Substitutions in a minibinder against a TfoX N-terminal domain-containing protein

The surface covered by the binder on this TfoX N-terminal domain-containing protein from Actinomycetes was a patch of strands and adjoining loops, rich in methionine and aromatic side chains and bordered by polar ones. The binder had 66 residues and laid its first helix across the patch, while its second helix reached one loop. All structures and outcomes here were computed, and none was measured in an assay.

Target sequence: MAYDEDLAGRVRESLGGVPDVTEKRMFGGLAFLVGGAMAVAVSGSGGLMVRCAPAVADQLVERDGVARMVMQGRELAGWVLVDPAVLHDEPGMDEYVAAGLAAARAA

Starting binder: NKELKKLDYKLEMLYMSVSYMMKIAKKSKSKKAKKIYKLLKKIADIIYKMMKIVQKEIEEQEKQQQ

In silico complex, binder last:
Amino acid sequence: MAYDEDLAGRVRESLGGVPDVTEKRMFGGLAFLVGGAMAVAVSGSGGLMVRCAPAVADQLVERDGVARMVMQGRELAGWVLVDPAVLHDEPGMDEYVAAGLAAARAA
Amino acid sequence: NKELKKLDYKLEMLYMSVSYMMKIAKKSKSKKAKKIYKLLKKIADIIYKMMKIVQKEIEEQEKQQQ
């Protein structure tokens, strides 16, 4: 497993108190599921994958350090990848984790 | 509708897992790993097609509810 354990710890702390959180190792990283739906994942590449509605993703990718999720040359609608460098400042970790949580619950 | 969204989630997770397996297979110089990579690519293509079908059906159902 090659994922950033410090980042995973910060995600876990941000999800503190949220019911029905489970963790699952996948894609070389660690996924955080809420109610059985994946909300966020710590990528083996060092970023945070965040679930969001496509319209939300369109707005989030305008921010520094946020990009559309692309795998095998294909965009995965409803996901963004957040650079760890922007997770230390406001809006910070809590904002992105909250976005993933909201999207997972809406599904 | 709720079951379609659940299926979409599962297909997305599967696509991400297969994509990761492809990265592992691509790093190997083994002839058998190259064969596995090609098979995984076919699987990824099939999963992606299924994702598009499910997502399109979900979108169509939501439009009818407007």

Each round altered the parent sequence, meaning the best binder design up to that point, and was judged against it.

1. Asp8 to Trp was paired with Tyr20 to Gln. Asp8 had grazed the target's Arg51, and Tyr20 had rested on its Phe27 and Gly28. The predicted effect was neutral, and the parent sequence stood. Trp8 likewise only grazed the arginine, while Gln20 kept both loop contacts and hydrogen-bonded to target Ser45. Small gains and losses across the interface may have balanced.

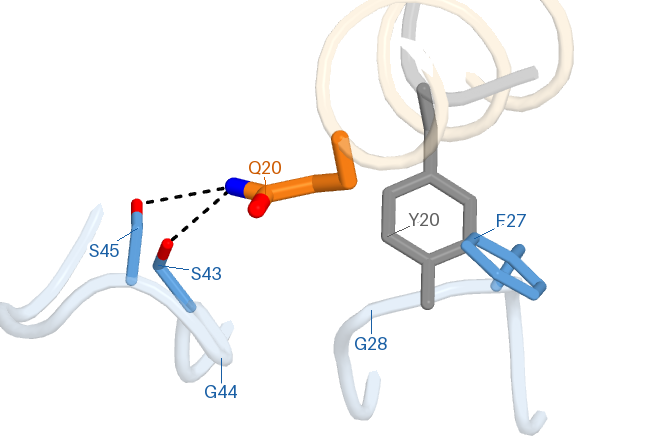
Tyr20 to Gln, with the old side chain gray, the new one orange, and target residues including Phe27, Gly28 and Ser45 blue. In every panel, a dashed line is a polar contact in that particular model; some don't hold up in repeat predictions, and the text doesn't count them.

2. Ser17 to Met came with Tyr48 to Ile. The serine had brushed target Met26 and Phe27, and the tyrosine, on the second helix, had lain against target Arg74. This was a poorer predicted binder and was dropped. It could not be placed reliably on the target, so crowding by Met17 and loss of the ring beside the arginine were only possible explanations.

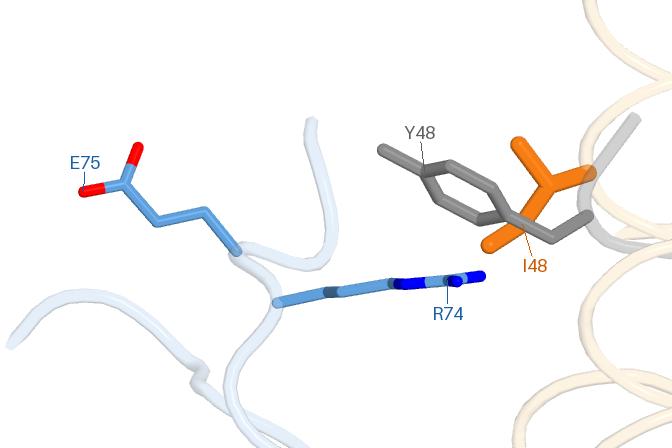
Tyr48 to Ile, shown with target Arg74 and Glu75.

3. Tyr9 to Val and Tyr20 to Thr replaced two rings on the first helix. Tyr9 had contacted target Ala37 and Arg51, and Tyr20 target Phe27 and Gly28. Predicted binding was about the same, and neither substitution was kept. Val9 made only glancing contacts, while Thr20 still met target Phe27, now joined by the binder's Ile24, which perhaps offered some compensation.

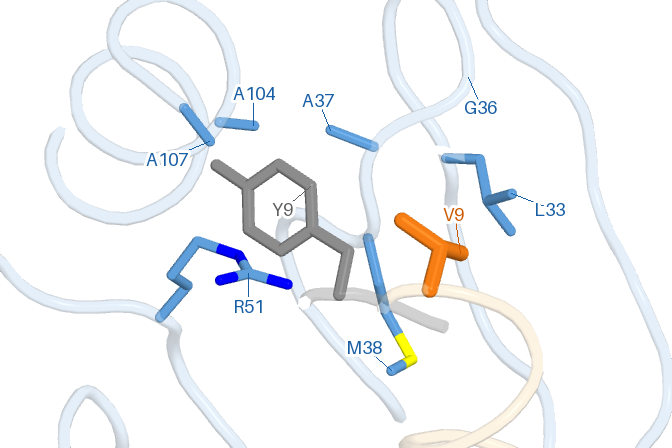
Tyr9 to Val among target Leu33, Gly36, Ala37, Met38 and Arg51.

4. Ser17 to Ala changed only the residue at the fringe of target Met26 and Phe27. It was computed to be favorable and entered the parent sequence. Ala17 lightly touched the phenylalanine, and contacts appeared elsewhere, from binder Glu12, Met13 and Tyr15 to target Gly78, Phe27 and Arg74 respectively. Alanine favors a helix more than serine does, and its methyl group probably suited these nonpolar neighbors better than a hydroxyl.

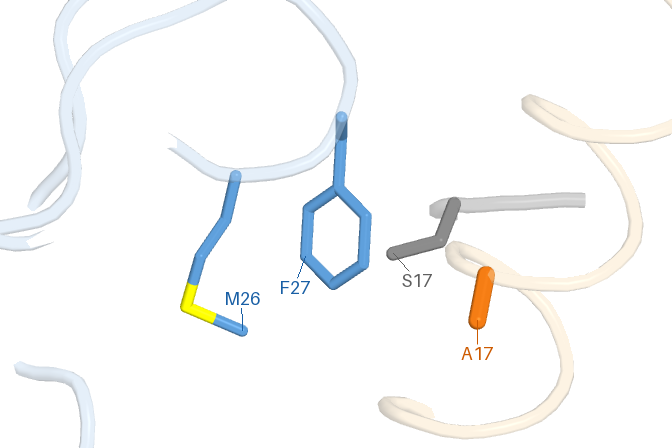
Ser17 to Ala beside target Met26 and Phe27.

5. Glu12 to Thr was combined with Gln55 to Glu. Glu12 had hydrogen-bonded to the target's Trp79 and Gly78 backbone, while Gln55 had just reached its Ala77. The predicted effect was strongly positive, and both were carried forward. Neither new side chain made more than light contact, but binder Met13 now leaned on target Trp79, and binder Tyr48 hydrogen-bonded to the backbone of target Glu75. Stripping water from a carboxylate at position 12 may have cost more than its hydrogen bonds repaid, although neither substitution was tested alone.

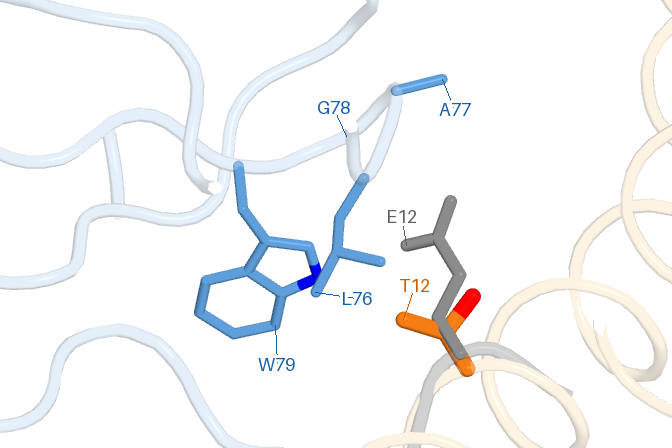
Glu12 to Thr near target Leu76, Ala77, Gly78 and Trp79.

6. Asp8 to His accompanied Lys23 to Asp. Asp8 had no lasting partner in this parent, and Lys23 had skimmed target Ser45. The result was a better predicted binder and became the parent sequence. His8 settled against target Ala77, while Asp23 hydrogen-bonded to target Gln72, as did the binder's Ser19 through both side chain and backbone. New contacts at either end of the helix's binding face plausibly contributed.

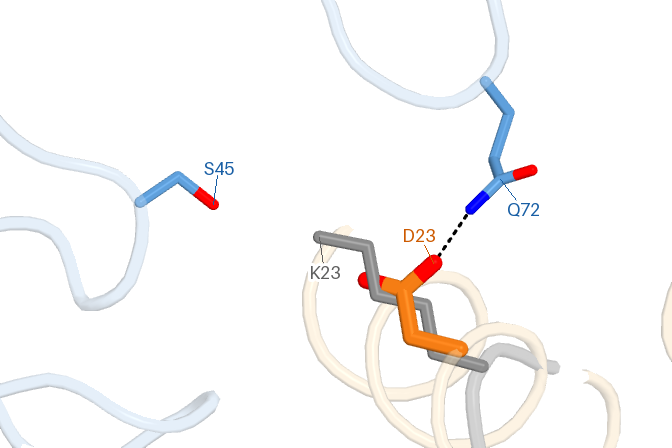
Lys23 to Asp with target Ser45 and Gln72.

7. Tyr15 to Gly removed a side chain that had hydrogen-bonded to the backbone of target Met71 and nestled among target Met71, Arg74 and Leu76. It was computed to be highly unfavorable and was discarded. No dependable binding arrangement emerged. Glycine could supply none of the ring's packing and probably loosened the helix as well.

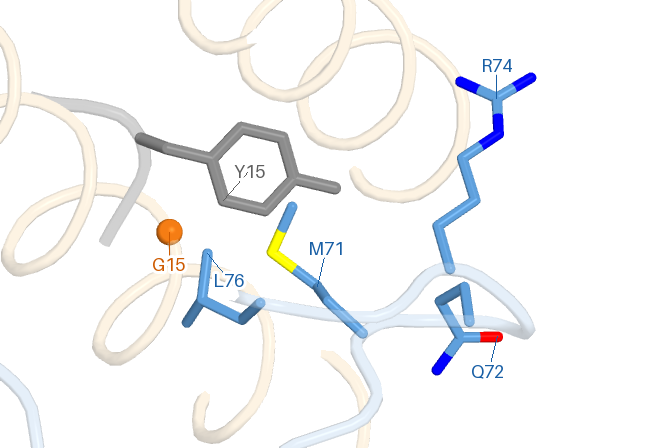
Tyr15 to Gly, shown with target Met71, Gln72, Arg74 and Leu76.

8. Met16 to Trp enlarged a residue surrounded by the target's Phe27, Met38, Met49, Met71, Leu76 and Trp79. The predicted effect was negative, so methionine stayed. Trp16 kept most of those neighbors but exchanged target Leu76 for Met69, and binder Met13 lost its hold on target Met38. The rigid indole seemed to fit this hydrophobic pocket less well than a flexible chain.

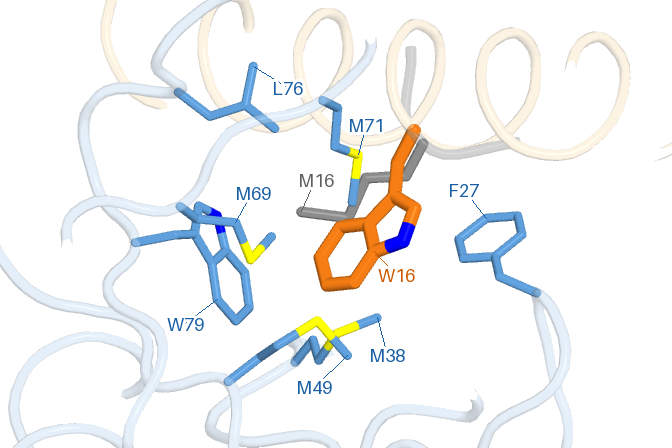
Met16 to Trp among target Phe27, Met38, Met49, Met69, Met71, Leu76 and Trp79.

9. Tyr9 to Glu replaced a ring that by now lay on target Arg51 and hydrogen-bonded to the backbone of target Met38. A poorer predicted binder resulted and was set aside. Glu9 formed a salt bridge with the arginine, but binder His8 left target Ala77, and binder Met13 traded target Met38 and Trp79 for Met26. The ion pair apparently could not make up for the disturbed packing.

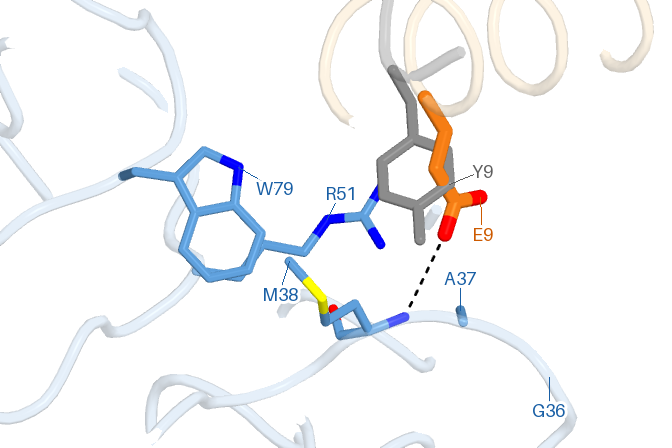
Tyr9 to Glu near target Ala37, Met38, Arg51 and Trp79.

10. His8 to Glu was tried with Met13 to Ile. His8 had touched target Ala77, and Met13 had sat against target Met38 and Trp79. The pair was computed to be unfavorable, leaving the parent sequence unchanged. Glu8 found no stable partner, and Ile13 only brushed target Met26, Phe27 and Met38. Branched isoleucine probably lacked methionine's reach, though either loss could have explained the outcome.

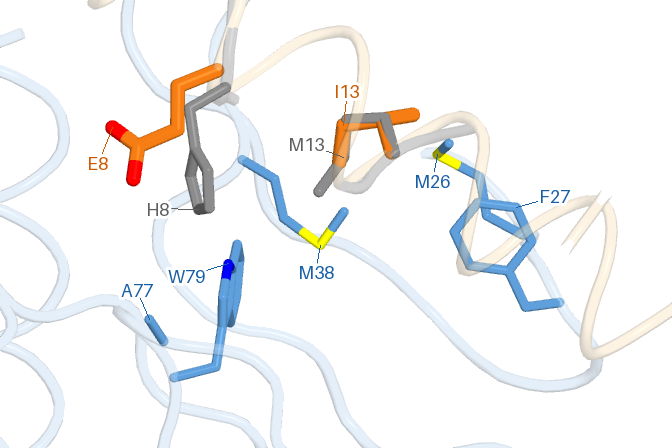
Met13 to Ile and His8 to Glu with target Met26, Phe27, Met38, Ala77 and Trp79.

11. His8 to Glu was then made alone, at the contact with target Ala77. Its predicted effect was negative, and histidine was retained. Glu8 again engaged nothing consistently, suggesting that the histidine's packing was useful or that an acid was unwelcome here. The previous result therefore could not be pinned on Ile13.

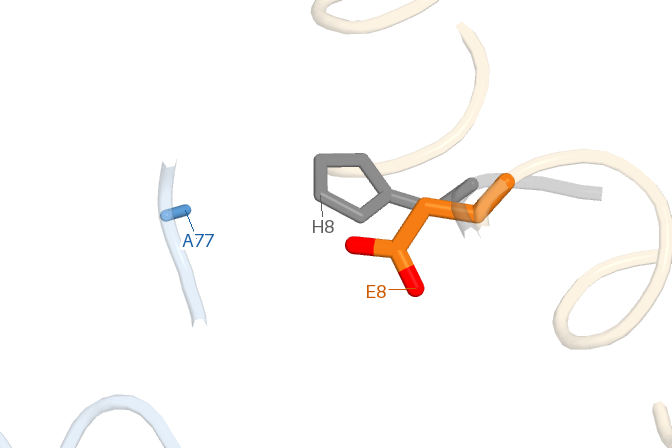
His8 to Glu beside target Ala77.

12. Tyr9 to Phe and Asp23 to Glu altered the residues hydrogen-bonded to the target's Met38 backbone and Gln72, respectively. The pair was computed to be roughly neutral and was not adopted. Phe9 lost its hydrogen bond but stayed on target Arg51, Glu23 still bonded to the glutamine, and binder Met16 slipped off target Met38. The hydroxyl at position 9 thus looked dispensable, at least in this pairing.

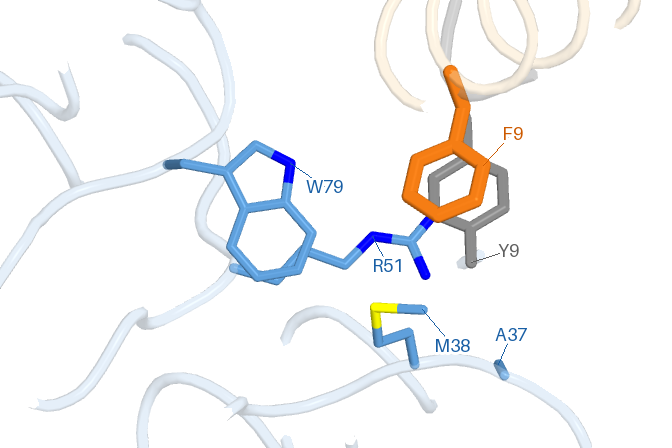
Tyr9 to Phe near target Ala37, Met38, Arg51 and Trp79.

13. Tyr15 to Ser put a short hydroxyl-bearing side chain where the ring had met target Met71, Arg74 and Leu76. This was a far poorer predicted binder, and tyrosine remained. As with glycine, the complex could not be modelled with confidence. Serine was presumably too short to reproduce either the packing or the hydrogen bond, which argued against glycine's flexibility as the whole explanation in round 7.

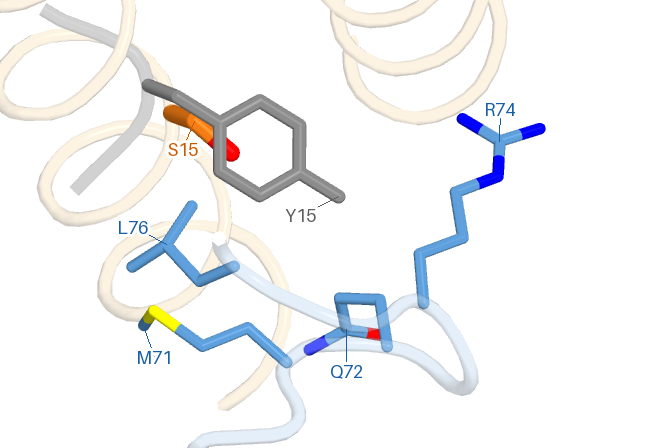
Tyr15 to Ser, shown with target Met71, Gln72, Arg74 and Leu76.

14. Tyr20 to Phe and Tyr48 to Phe each removed a hydroxyl. Tyr20 had covered target Phe27 and Gly28, while Tyr48 had lain along target Arg74 and bonded to the backbone of target Glu75. Predicted binding hardly moved, and the parent sequence was kept. Both rings preserved their packing, so the lost hydrogen bond appeared to matter little.

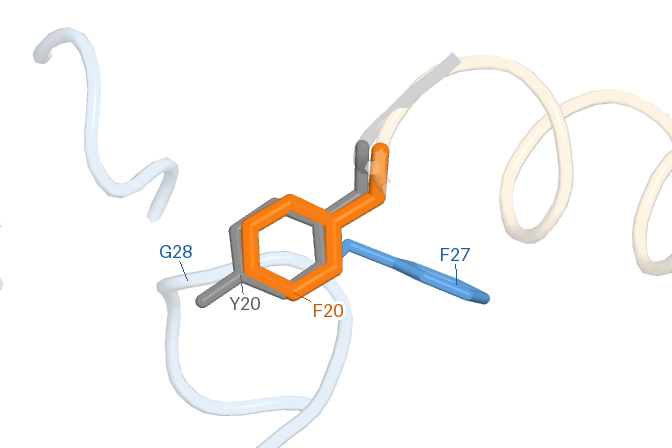
Tyr20 to Phe beside target Phe27 and Gly28.

15. Tyr15 to Glu was joined by Met16 to Ile. Tyr15 had held the target loop bearing Met71, and Met16 had filled the adjoining hydrophobic pocket. The predicted effect was strongly negative, and both were rejected. With no trustworthy placement, new contacts could not be read. Earlier rounds suggested that losing Tyr15 would suffice, leaving the effect of Ile16 unknown.

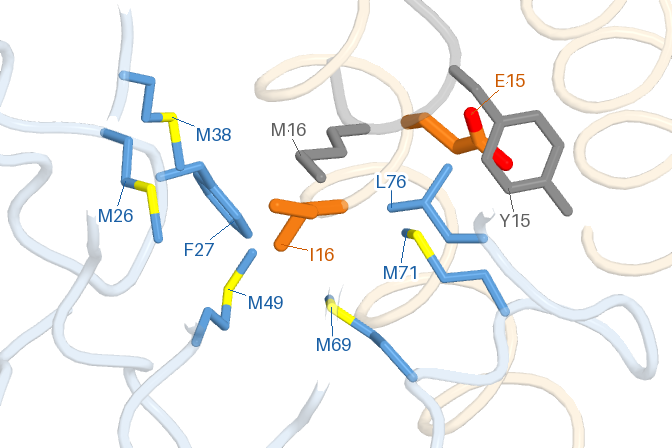
Met16 to Ile and Tyr15 to Glu with target Phe27, Met38, Met49, Met71 and Leu76.

16. Asp23 to Asn came with Lys27 to Phe. Asp23 had hydrogen-bonded to target Gln72, whereas Lys27 had made no persistent contact. The design was neither a better nor a poorer predicted binder and was not kept. Asn23 preserved the bond, and the binder's new phenylalanine found no partner. Position 23 seemed to call for hydrogen bonding more than negative charge.

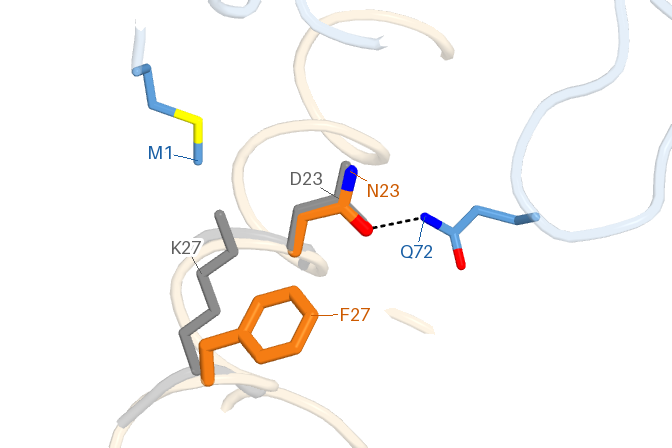
Asp23 to Asn and Lys27 to Phe with target Met1 and Gln72.

17. Lys27 to Arg was coupled with Met51 to His. The lysine had no regular target partner, and Met51, on the second helix, had grazed target Leu76. Together they were computed to be very unfavorable and were dropped. Neither new residue engaged the target steadily, and binder His8 lost target Ala77. These contacts did not explain so large an effect, though a polar histidine might have disturbed packing between the binder's helices.

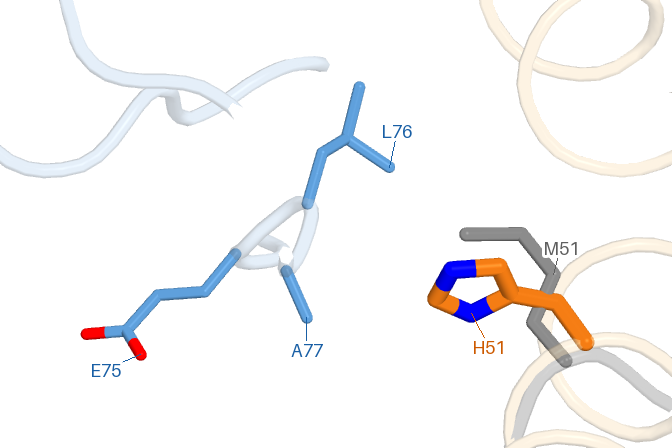
Met51 to His near target Glu75, Leu76 and Ala77.

18. Tyr9 to Val was made alongside Met22 to Tyr. Tyr9 had engaged target Met38 and Arg51, and Met22 had rested on target Gln72. The design was a much poorer predicted binder, and the parent sequence stood. Val9 made only faint contacts and Tyr22 stayed on the glutamine, but the binder shifted. Its His8, Met13 and Met16 lost target Ala77, Trp79 and Phe27 respectively, and its Lys10 approached the like-charged target Lys24. Since Val9 had been tolerated in round 3, the bulkier Tyr22 was a suspect, but both the parent and the accompanying substitution differed.

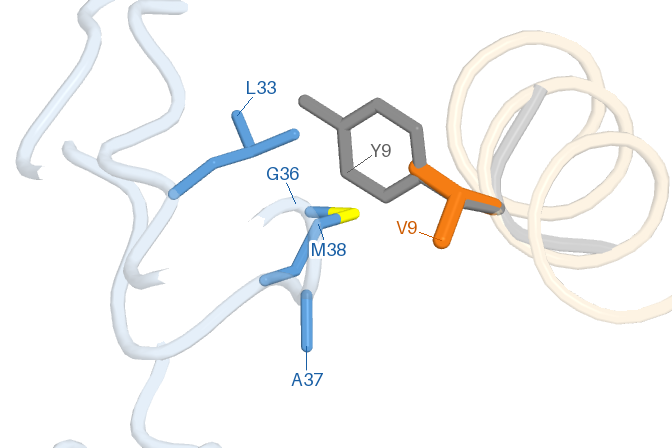
Tyr9 to Val, with the old binder laid onto the new pose, near target Leu33, Gly36, Ala37 and Met38.

The best design overall came from round 6 and was a far better predicted binder than the start, with a confidently modelled interface. It carried Asp8 to His, Glu12 to Thr, Ser17 to Ala, Lys23 to Asp and Gln55 to Glu.

Final binder: NKELKKLHYKLTMLYMAVSYMMDIAKKSKSKKAKKIYKLLKKIADIIYKMMKIVEKEIEEQEKQQQ

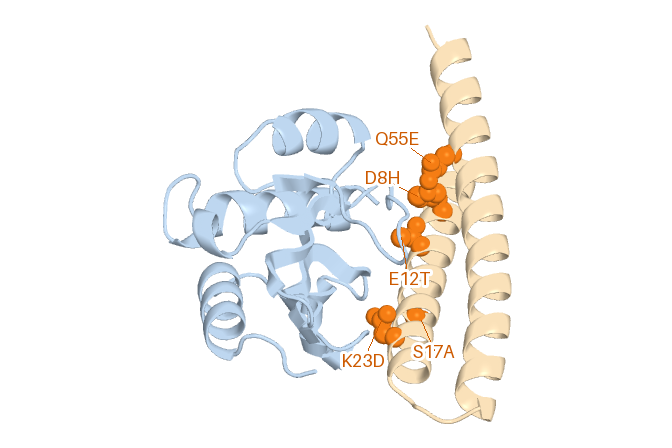
The whole final complex, with the target pale blue, the binder pale orange and side chains that differ from the start as orange spheres.

The predictions favored a binder built around Tyr15, against the target's Met71 loop, and a flexible Met16 in the hydrophobic pocket, with Met13 lying alongside. Around that center they preferred a small nonpolar Ala17 by target Phe27, and histidine over glutamate at position 8. Binder positions 9, 20 and 48 accepted either tyrosine or phenylalanine, and position 23 took any of Asp, Glu or Asn as a hydrogen-bonding partner for target Gln72. Thr12 and Glu55 were strongly favored as a pair.

Above all, the predictions argued against removing the ring at binder position 15. They also disfavored tryptophan at 16, glutamate at 8 or 9, and the pairs Met17 with Ile48, Arg27 with His51, and Val9 with Tyr22. On this surface, well-fitted packing generally appeared to count for more in predicted binding than an extra hydrogen bond or salt bridge.